Scientist: What surface does our nanobody cover on its target, a YgjP-like metallopeptidase domain-containing protein from the Chryseobacterium group?

Colleague: A largely hydrophobic helical face, bordered by charged residues and loops. Structures and binding effects here are all computed, and may be mistaken.

Scientist: The target sequence is MVIKWMEKRWGSCTRNGKITLNTELVKAPKVCIEYVMVHELCHLVIRNHTKDFYDLQAKIFPDWQKWKEKLEKTLA

The starting nanobody is QVQLQESGGGLVQPGGSLRLSCAASGSDFSTIAAGWYRQVPGKERELVATIMPLGTTRFADSARGRFTISRGNAKNTVYLQMNNLKPEDTAVYYCWSFIYGDGPTFTWGQGTQVTVSS

In silico complex, binder last:
């Protein structure tokens, strides 16, 4: 796992599963960081934000939207 | 390929306790997140508990305060400790894991029956 300043997003993930997290996430609650990690890893299974992507994400993290919204409010 | 094996289900009286185990086996994998769903016949599976990559735990309202989720020392096993069981907890309990091996996969176990009855 690598931490790096990023202008446009909270995280990214390579095809090899290397997760990069935005340095701004150090200010966020742990659960919001976990949301970003799960979100990026789901993209290795389903590339686009389709219904299938959100179904997969919700299986892992059913209340993901709450924490996405909290993250955006906290670090806006 | 990673396989999940549940154990620990069975028949228990109301107020009793059970500890479910979910063992992941295979080669060259890491467990990212894991949890438990349960299913009553004729109903959809519902979340019971989740343990997240950094250790945050989450529970359904019906399980909060009675159930605990944890990982074993080897981190390839996930436990659900269920206390003060009630008849409405009767269901097939499925473990699930989000696992990174040759790539990330979401995997279900085969299920273990929990029956709470006098």
């Amino acid at each position: 796992m690598v931490i790096k300043w990023m202008e446009k997003r909270w995280g990214s993930c390579t095809r090899n599963g290397k997760i990069t997290l935005n340095t701004e996430l150090v200010k966020a609650p742990k659960v919001c960081i976990e949301y970003v990690m799960v979100h990026e890893l789901c993209h290795l299974v389903i590339r686009n934000h389709t219904k299938d992507f959100y179904d997969l994400q919700a299986k892992i993290f059913p209340d993901w939207q709450k924490w996405k919204e909290k993250l955006e409010k906290t670090l806006a | 390929q990673v396989q999940l094996q549940e154990s620990g289900g069975g028949l228990v009286q109301p107020g009793g306790s059970l500890r479910l185990s979910c063992a992941a086996s295979g080669s060259d994998f890491s467990t990212i997140a894991a949890g438990w769903y349960r299913q009553v016949p004729g109903k959809e599976r519902e979340l019971v508990a989740t343990i997240m990559p950094l250790g945050t735990t989450r529970f359904a309202d019906s399980a909060r305060g009675r159930f605990t989720i944890s990982r074993g020392n080897a981190k390839n096993t996930v436990y659900l400790q269920m206390n003060n069981l009630k008849p409405e907890d009767t269901a097939v309990y499925y473990c699930w894991s989000f696992i990174y091996g040759d790539g990330p996969t979401f995997t279900w176990g085969q299920g273990t029956q929990v029956t709470v009855s006098s």

Numbering runs sequentially along each chain. Substitutions are always in the nanobody, and the residues they touch are the target's.

F106 in CDR3 rests on target L56, K59 and I60. Is F106G expected to increase affinity?

Colleague: No change is expected. Glycine makes no lasting contact, while binder R58 loses target W67 and binder Y100 loses its hydrogen bonds. The ring seems dispensable here, but with no gain, the starting design stays.

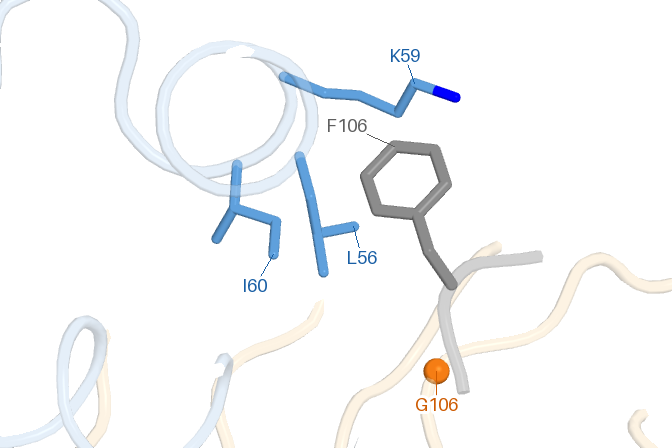
F106G beside target L56, K59 and I60, with the old side chain gray, the new orange and target residues blue. Dashes in these pictures mark polar contacts in a single prediction; the discussion ignores those that don't recur across predictions.

Scientist: In CDR2, L54 touches target K30, I33, E34 and M37, while R58 touches F61 and W67 and forms a salt bridge with D63. How would you classify L54Q+R58M?

Colleague: Detrimental, by prediction, with no reliable binding arrangement. Putting an amide on a greasy patch or removing the salt bridge could each be responsible.

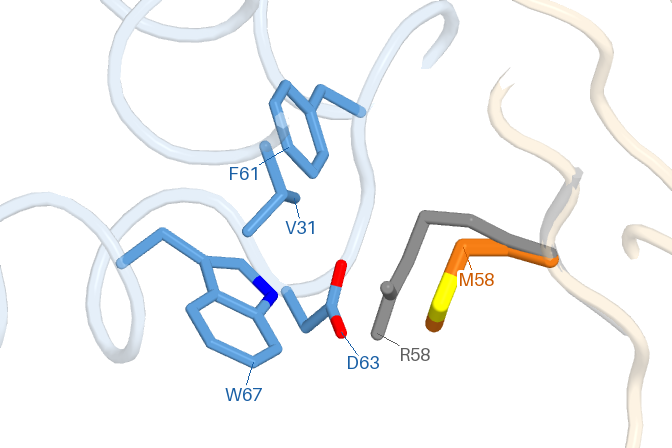
R58M, overlaid on the earlier pose, near target F61, D63 and W67.

Scientist: G55 and T56 in CDR2 both hydrogen-bond to target E34, and T56 touches V31. What is the effect of G55N+T56Y?

Colleague: Predicted affinity decreases, and the mutant's placement is uncertain. Larger residues may crowd the turn that holds E34.

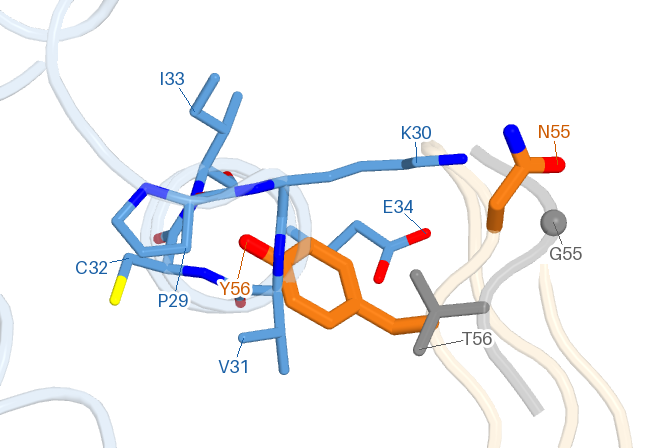
G55N+T56Y, overlaid on the earlier pose, near target K30, V31 and E34.

Scientist: F98 in CDR3 sits against target L41, C42, V45 and I60. Should F98M strengthen binding?

Colleague: No; a decrease is expected, and no convincing complex emerges. Methionine is hydrophobic too, so the patch probably favors the ring's broad, rigid shape.

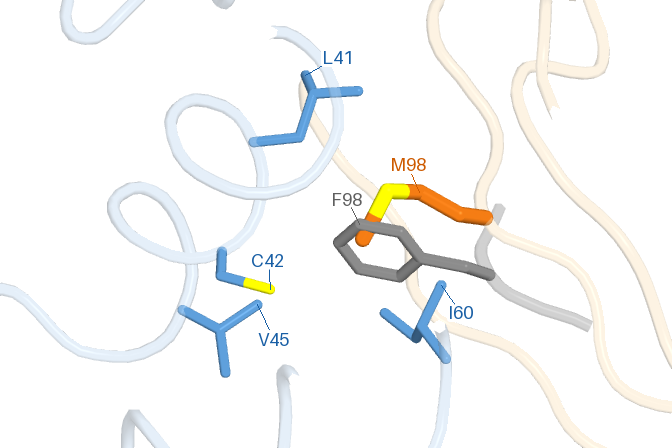
F98M with target L41, C42, V45 and I60.

Scientist: Y100 in CDR3 touches target N16 and G17 and hydrogen-bonds to their backbone. R58 pairs with D63. Is R58V+Y100S enhancing, neutral or detrimental?

Colleague: Detrimental in the prediction, with no dependable pose. Both shorter side chains may fall short of their partners.

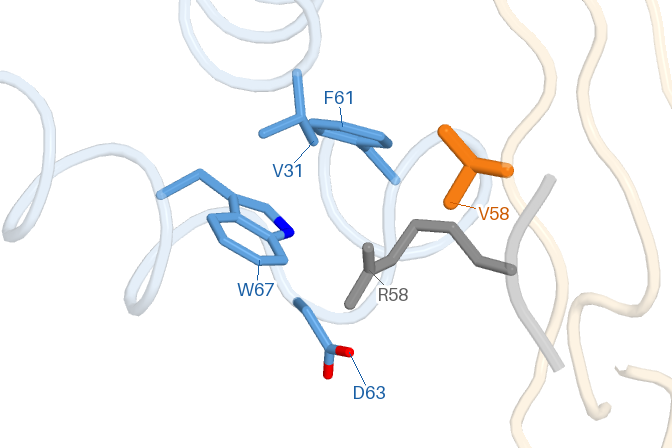
R58V near target F61, D63 and W67.

Scientist: W96 in CDR3 touches target I60, and L54 covers the patch around I33 and M37. Evaluate L54N+W96L.

Colleague: Computed affinity falls, and the docking is unclear. Both substitutions reduce hydrophobic surface, a plausible cost that I cannot divide between them.

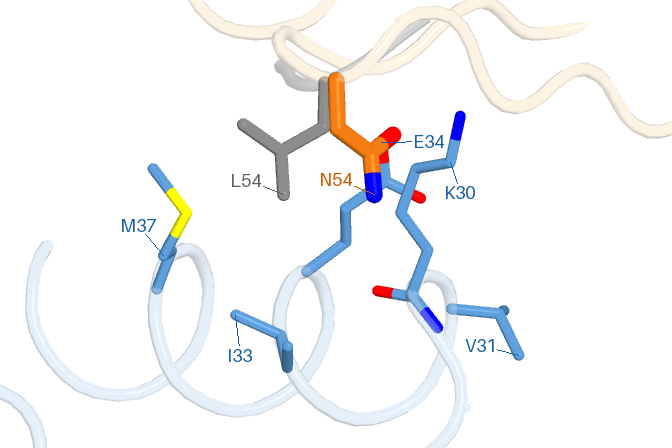
L54N, overlaid on the earlier pose, near target K30, I33, E34 and M37.

Scientist: Would L54G+F98G, at the contacts with target I33 and L41 respectively, raise affinity?

Colleague: No; it is expected to drop, with no trustworthy pose. Deleting both side chains presumably uncovers two hydrophobic patches and loosens the loops.

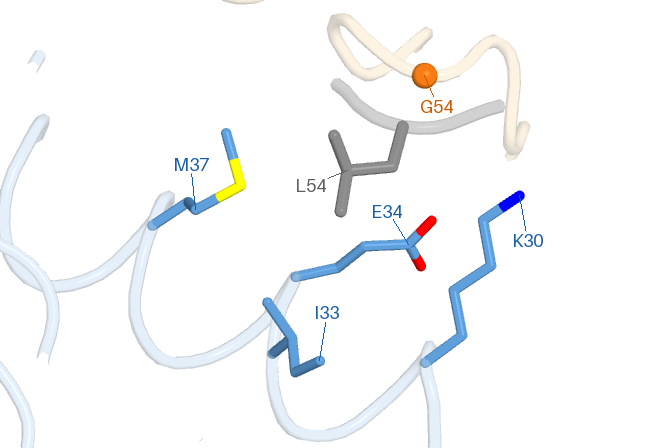
L54G with target K30, I33, E34 and M37.

Scientist: F98 and F106 reach target I60 from the L41 and L56 sides respectively. How do you classify F98L+F106I?

Colleague: As predicted to be detrimental, without a settled complex. I suspect position 98, since methionine there hurts while glycine at 106 is tolerated. The starting design remains the best design so far.

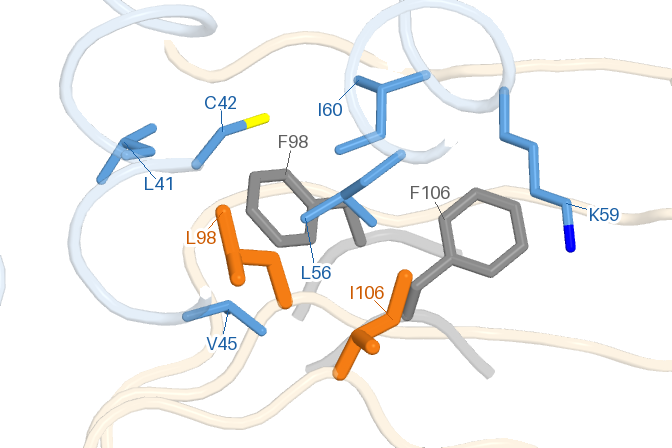
F98L+F106I with target L41, C42, V45, L56, K59 and I60.

Scientist: In CDR2, M52 touches target E34 and F61, and P53 touches E34, M37 and V38. What does M52Y+P53I do?

Colleague: Predicted affinity increases, making this the best design so far. Y52 adds contacts with V38 and I60 and a hydrogen bond to I60's backbone. I53 touches M37, and its backbone bonds to E34, while binder L54 gains a backbone bond to K30. Tyrosine's hydroxyl and the backbone NH that proline lacks could both help.

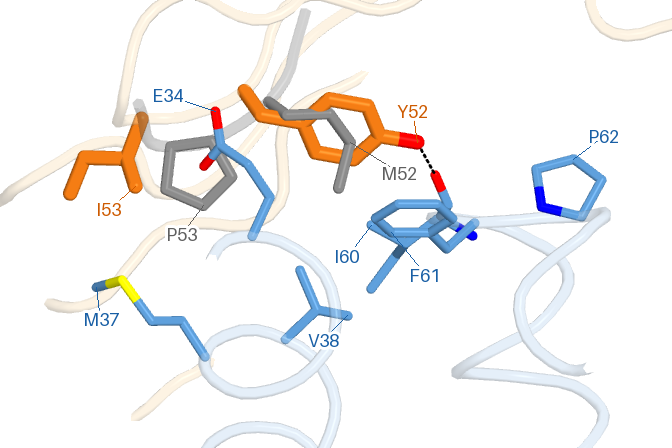
M52Y+P53I with target E34, M37, V38, I60 and F61.

Scientist: With Y52 now bonded to target I60 and I53 against M37, is Y52W+I53T expected to increase affinity?

Colleague: No; a large decrease is expected, and the pose becomes unreliable. Tryptophan is bulkier and lacks the hydroxyl, while threonine offers M37 less hydrophobic surface. Either could matter.

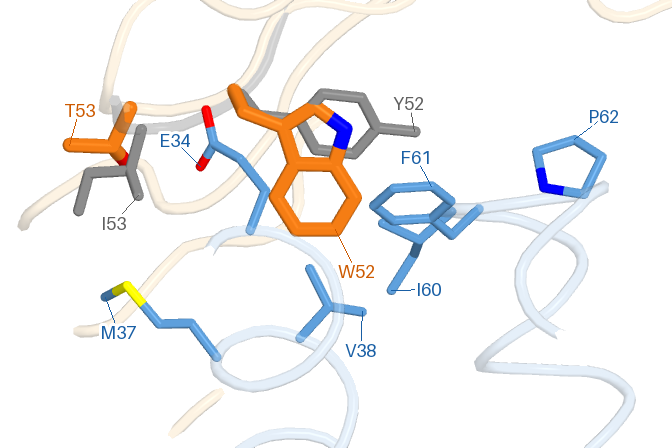
Y52W+I53T, overlaid on the earlier pose, near target E34, M37, I60 and F61.

Scientist: L54 now touches target K30, I33 and E34, and R58 still meets F61, D63 and W67. Classify L54F+R58Y.

Colleague: Enhancing, as modelled, so both are carried forward. F54 keeps the backbone bonds to K30 and E34 and also reaches M37. Y58 lies against P62 and D63. Broader packing may outweigh the lost salt bridge and I53's lost bond to E34, though neither substitution is isolated.

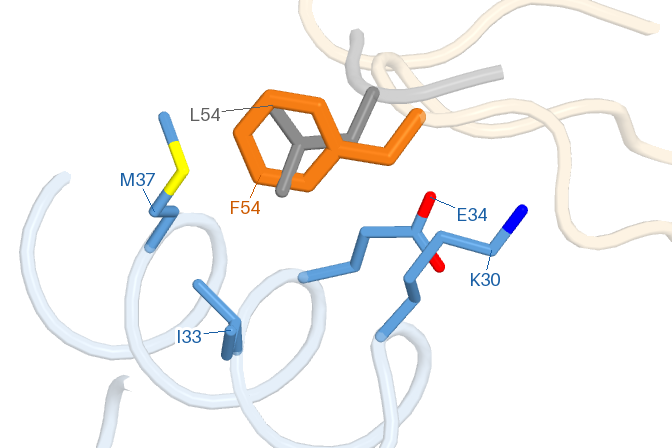
L54F with target K30, I33, E34 and M37.

Scientist: What about Y58T alone, at that contact with target P62 and D63?

Colleague: Predicted affinity decreases. Threonine has no persistent contact, and binder P104 loses target L41. Position 58 apparently needs enough length to reach this loop.

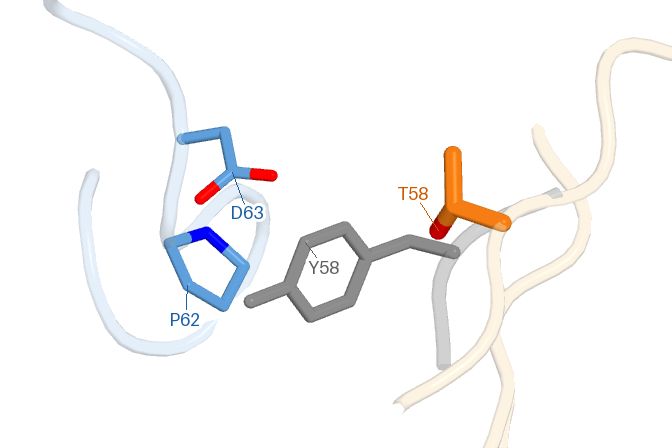
Y58T near target P62 and D63.

Scientist: A33 in CDR1 only grazes target I60, while F54 covers K30, I33, E34 and M37. Would A33M+F54W bind more tightly?

Colleague: No; much weaker binding is expected, with no clear placement. Both add bulk, which may overfill the interface.

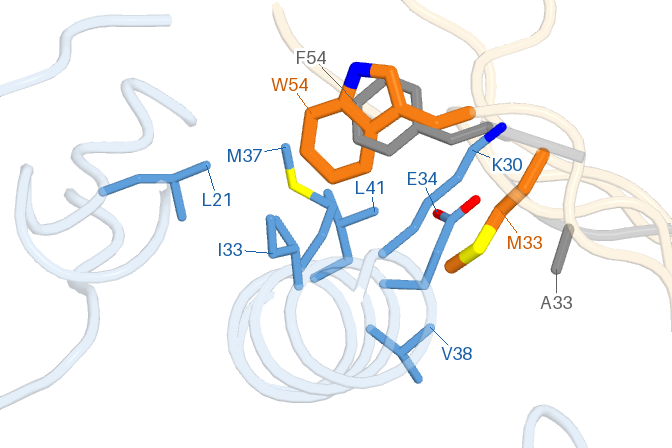
A33M+F54W with target K30, I33, E34, M37, V38 and L41.

Scientist: Y52 meets target E34, I60 and F61, and Y58 meets P62 and D63. Which class does Y52L+Y58R fall into?

Colleague: Strongly detrimental by prediction, and the pose is uncertain. Arginine is accommodated in earlier designs, which casts suspicion on losing Y52's ring and hydroxyl, though the substitutions may interact.

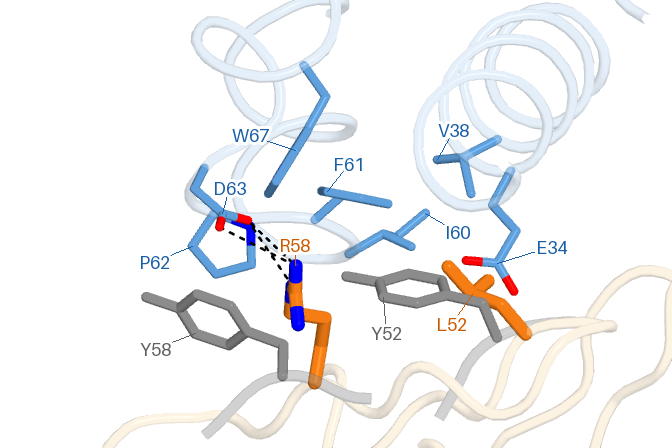
Y52L+Y58R with target E34, I60, F61, P62 and D63.

Scientist: Y100 currently touches target G17 and L41 and hydrogen-bonds to the backbone of N16 and G17. Evaluate Y100N.

Colleague: Computed affinity rises, and this becomes the best design so far. N100 keeps the G17 bond and the L41 contact, while binder G103 gains a backbone-to-backbone bond with N16. The smaller polar residue may let CDR3 settle closer.

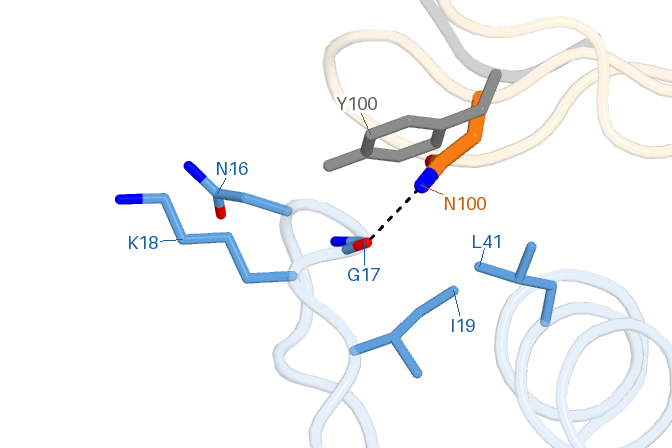
Y100N with target N16, G17 and L41.

Scientist: Y52 bonds to target I60, and F54 reaches across I33 to M37. Is an increase expected from Y52L+F54L?

Colleague: No, a decrease is predicted. L52 keeps E34 and F61 but loses I60, and L54 loses M37. Binder T50 picks up a hydrogen bond to I60's backbone, apparently too little to replace the two rings.

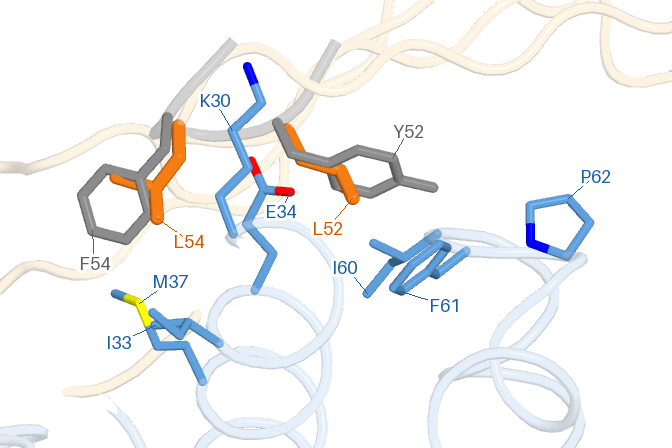
Y52L+F54L with target K30, I33, E34, M37, I60 and F61.

Scientist: T50 in CDR2 just brushes target I60, and W96 presses against it. How would you classify T50L+W96E?

Colleague: Severely detrimental in the model. L50 reaches P62 and E96 forms a salt bridge with K59. However, W96's packing disappears, binder framework Y37 loses its contact and backbone hydrogen bond with K59, and framework L47 loses P62. The charge pair seems a poor trade for that support.

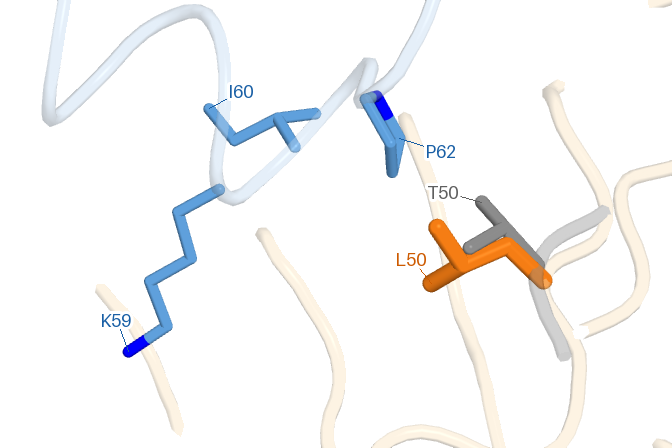
T50L near target K59, I60 and P62.

Scientist: In CDR3, N100 bonds to target G17 and touches L41, while D102 skims N16. What is the effect of N100I+D102P?

Colleague: Predicted affinity declines. I100 keeps L41 but loses the G17 bond, and P102 only grazes N16 and G17. Binder G103 loses its N16 bond and F98 loses a contact with V38. The missing amide or proline's stiffness could unsettle the loop.

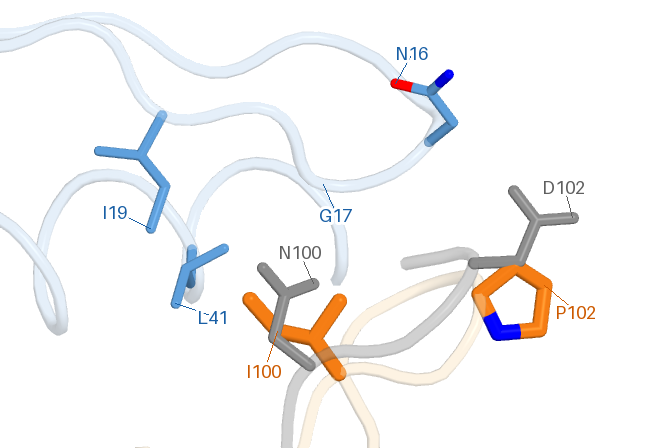
N100I+D102P with target N16, G17, I19 and L41.

Scientist: I53 rests on target M37, and D102 lies loosely by N16. Should I53P+D102L increase affinity?

Colleague: No; a decrease is expected. P53 still touches M37, and L102 has no stable partner. Again G103 loses N16 and F98 loses V38. Both mutants replace D102, hinting that it helps shape CDR3, but neither tests it alone.

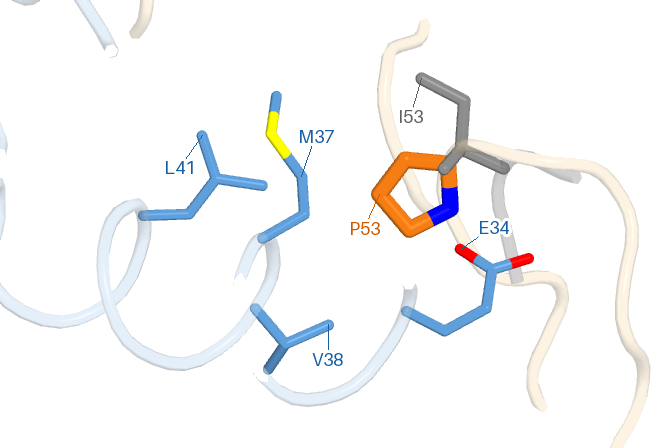
I53P with target E34, M37, V38 and L41.

Scientist: Which design is best overall?

Colleague: The one carrying M52Y+P53I+L54F+R58Y+Y100N. It is predicted to bind far better than the start, with moderate confidence in its interface.

Its sequence is QVQLQESGGGLVQPGGSLRLSCAASGSDFSTIAAGWYRQVPGKERELVATIYIFGTTYFADSARGRFTISRGNAKNTVYLQMNNLKPEDTAVYYCWSFINGDGPTFTWGQGTQVTVSS

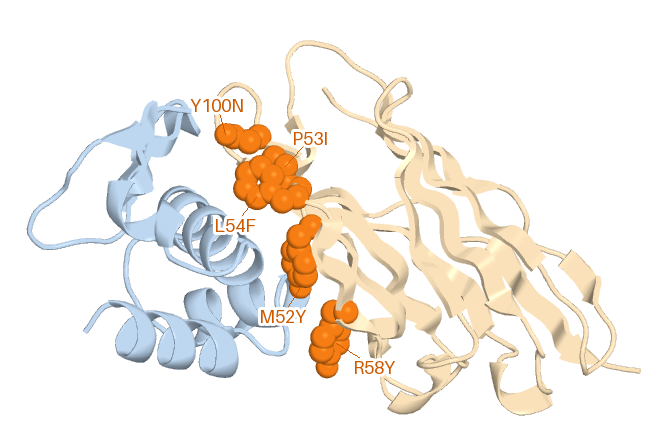
The final complex, with the target pale blue, the binder pale orange and side chains that differ from the start as orange spheres.

Scientist: What does this target want from a binder?

Colleague: The predictions favor aromatic side chains fitted to its hydrophobic face: binder F98 on V38, L41, C42 and I60, F54 on I33 and M37, and Y58 along P62. Binder Y52 adds both packing and a hydrogen bond to I60's backbone, with W96 and framework Y37 supporting the K59 and I60 edge.

They also favor polar matches around that core. Binder F54's backbone, G55 and T56 hold target E34, while compact N100 and the G103 backbone engage G17 and N16. The ring at binder 106 appears optional, at least in the starting design.

They argue against replacing F98 or shortening Y58. With less certainty, because these substitutions come in pairs, they discourage tryptophan at 52 or 54, bulk at 33, 55 or 56, replacing D102, and trading W96's packing for a salt bridge.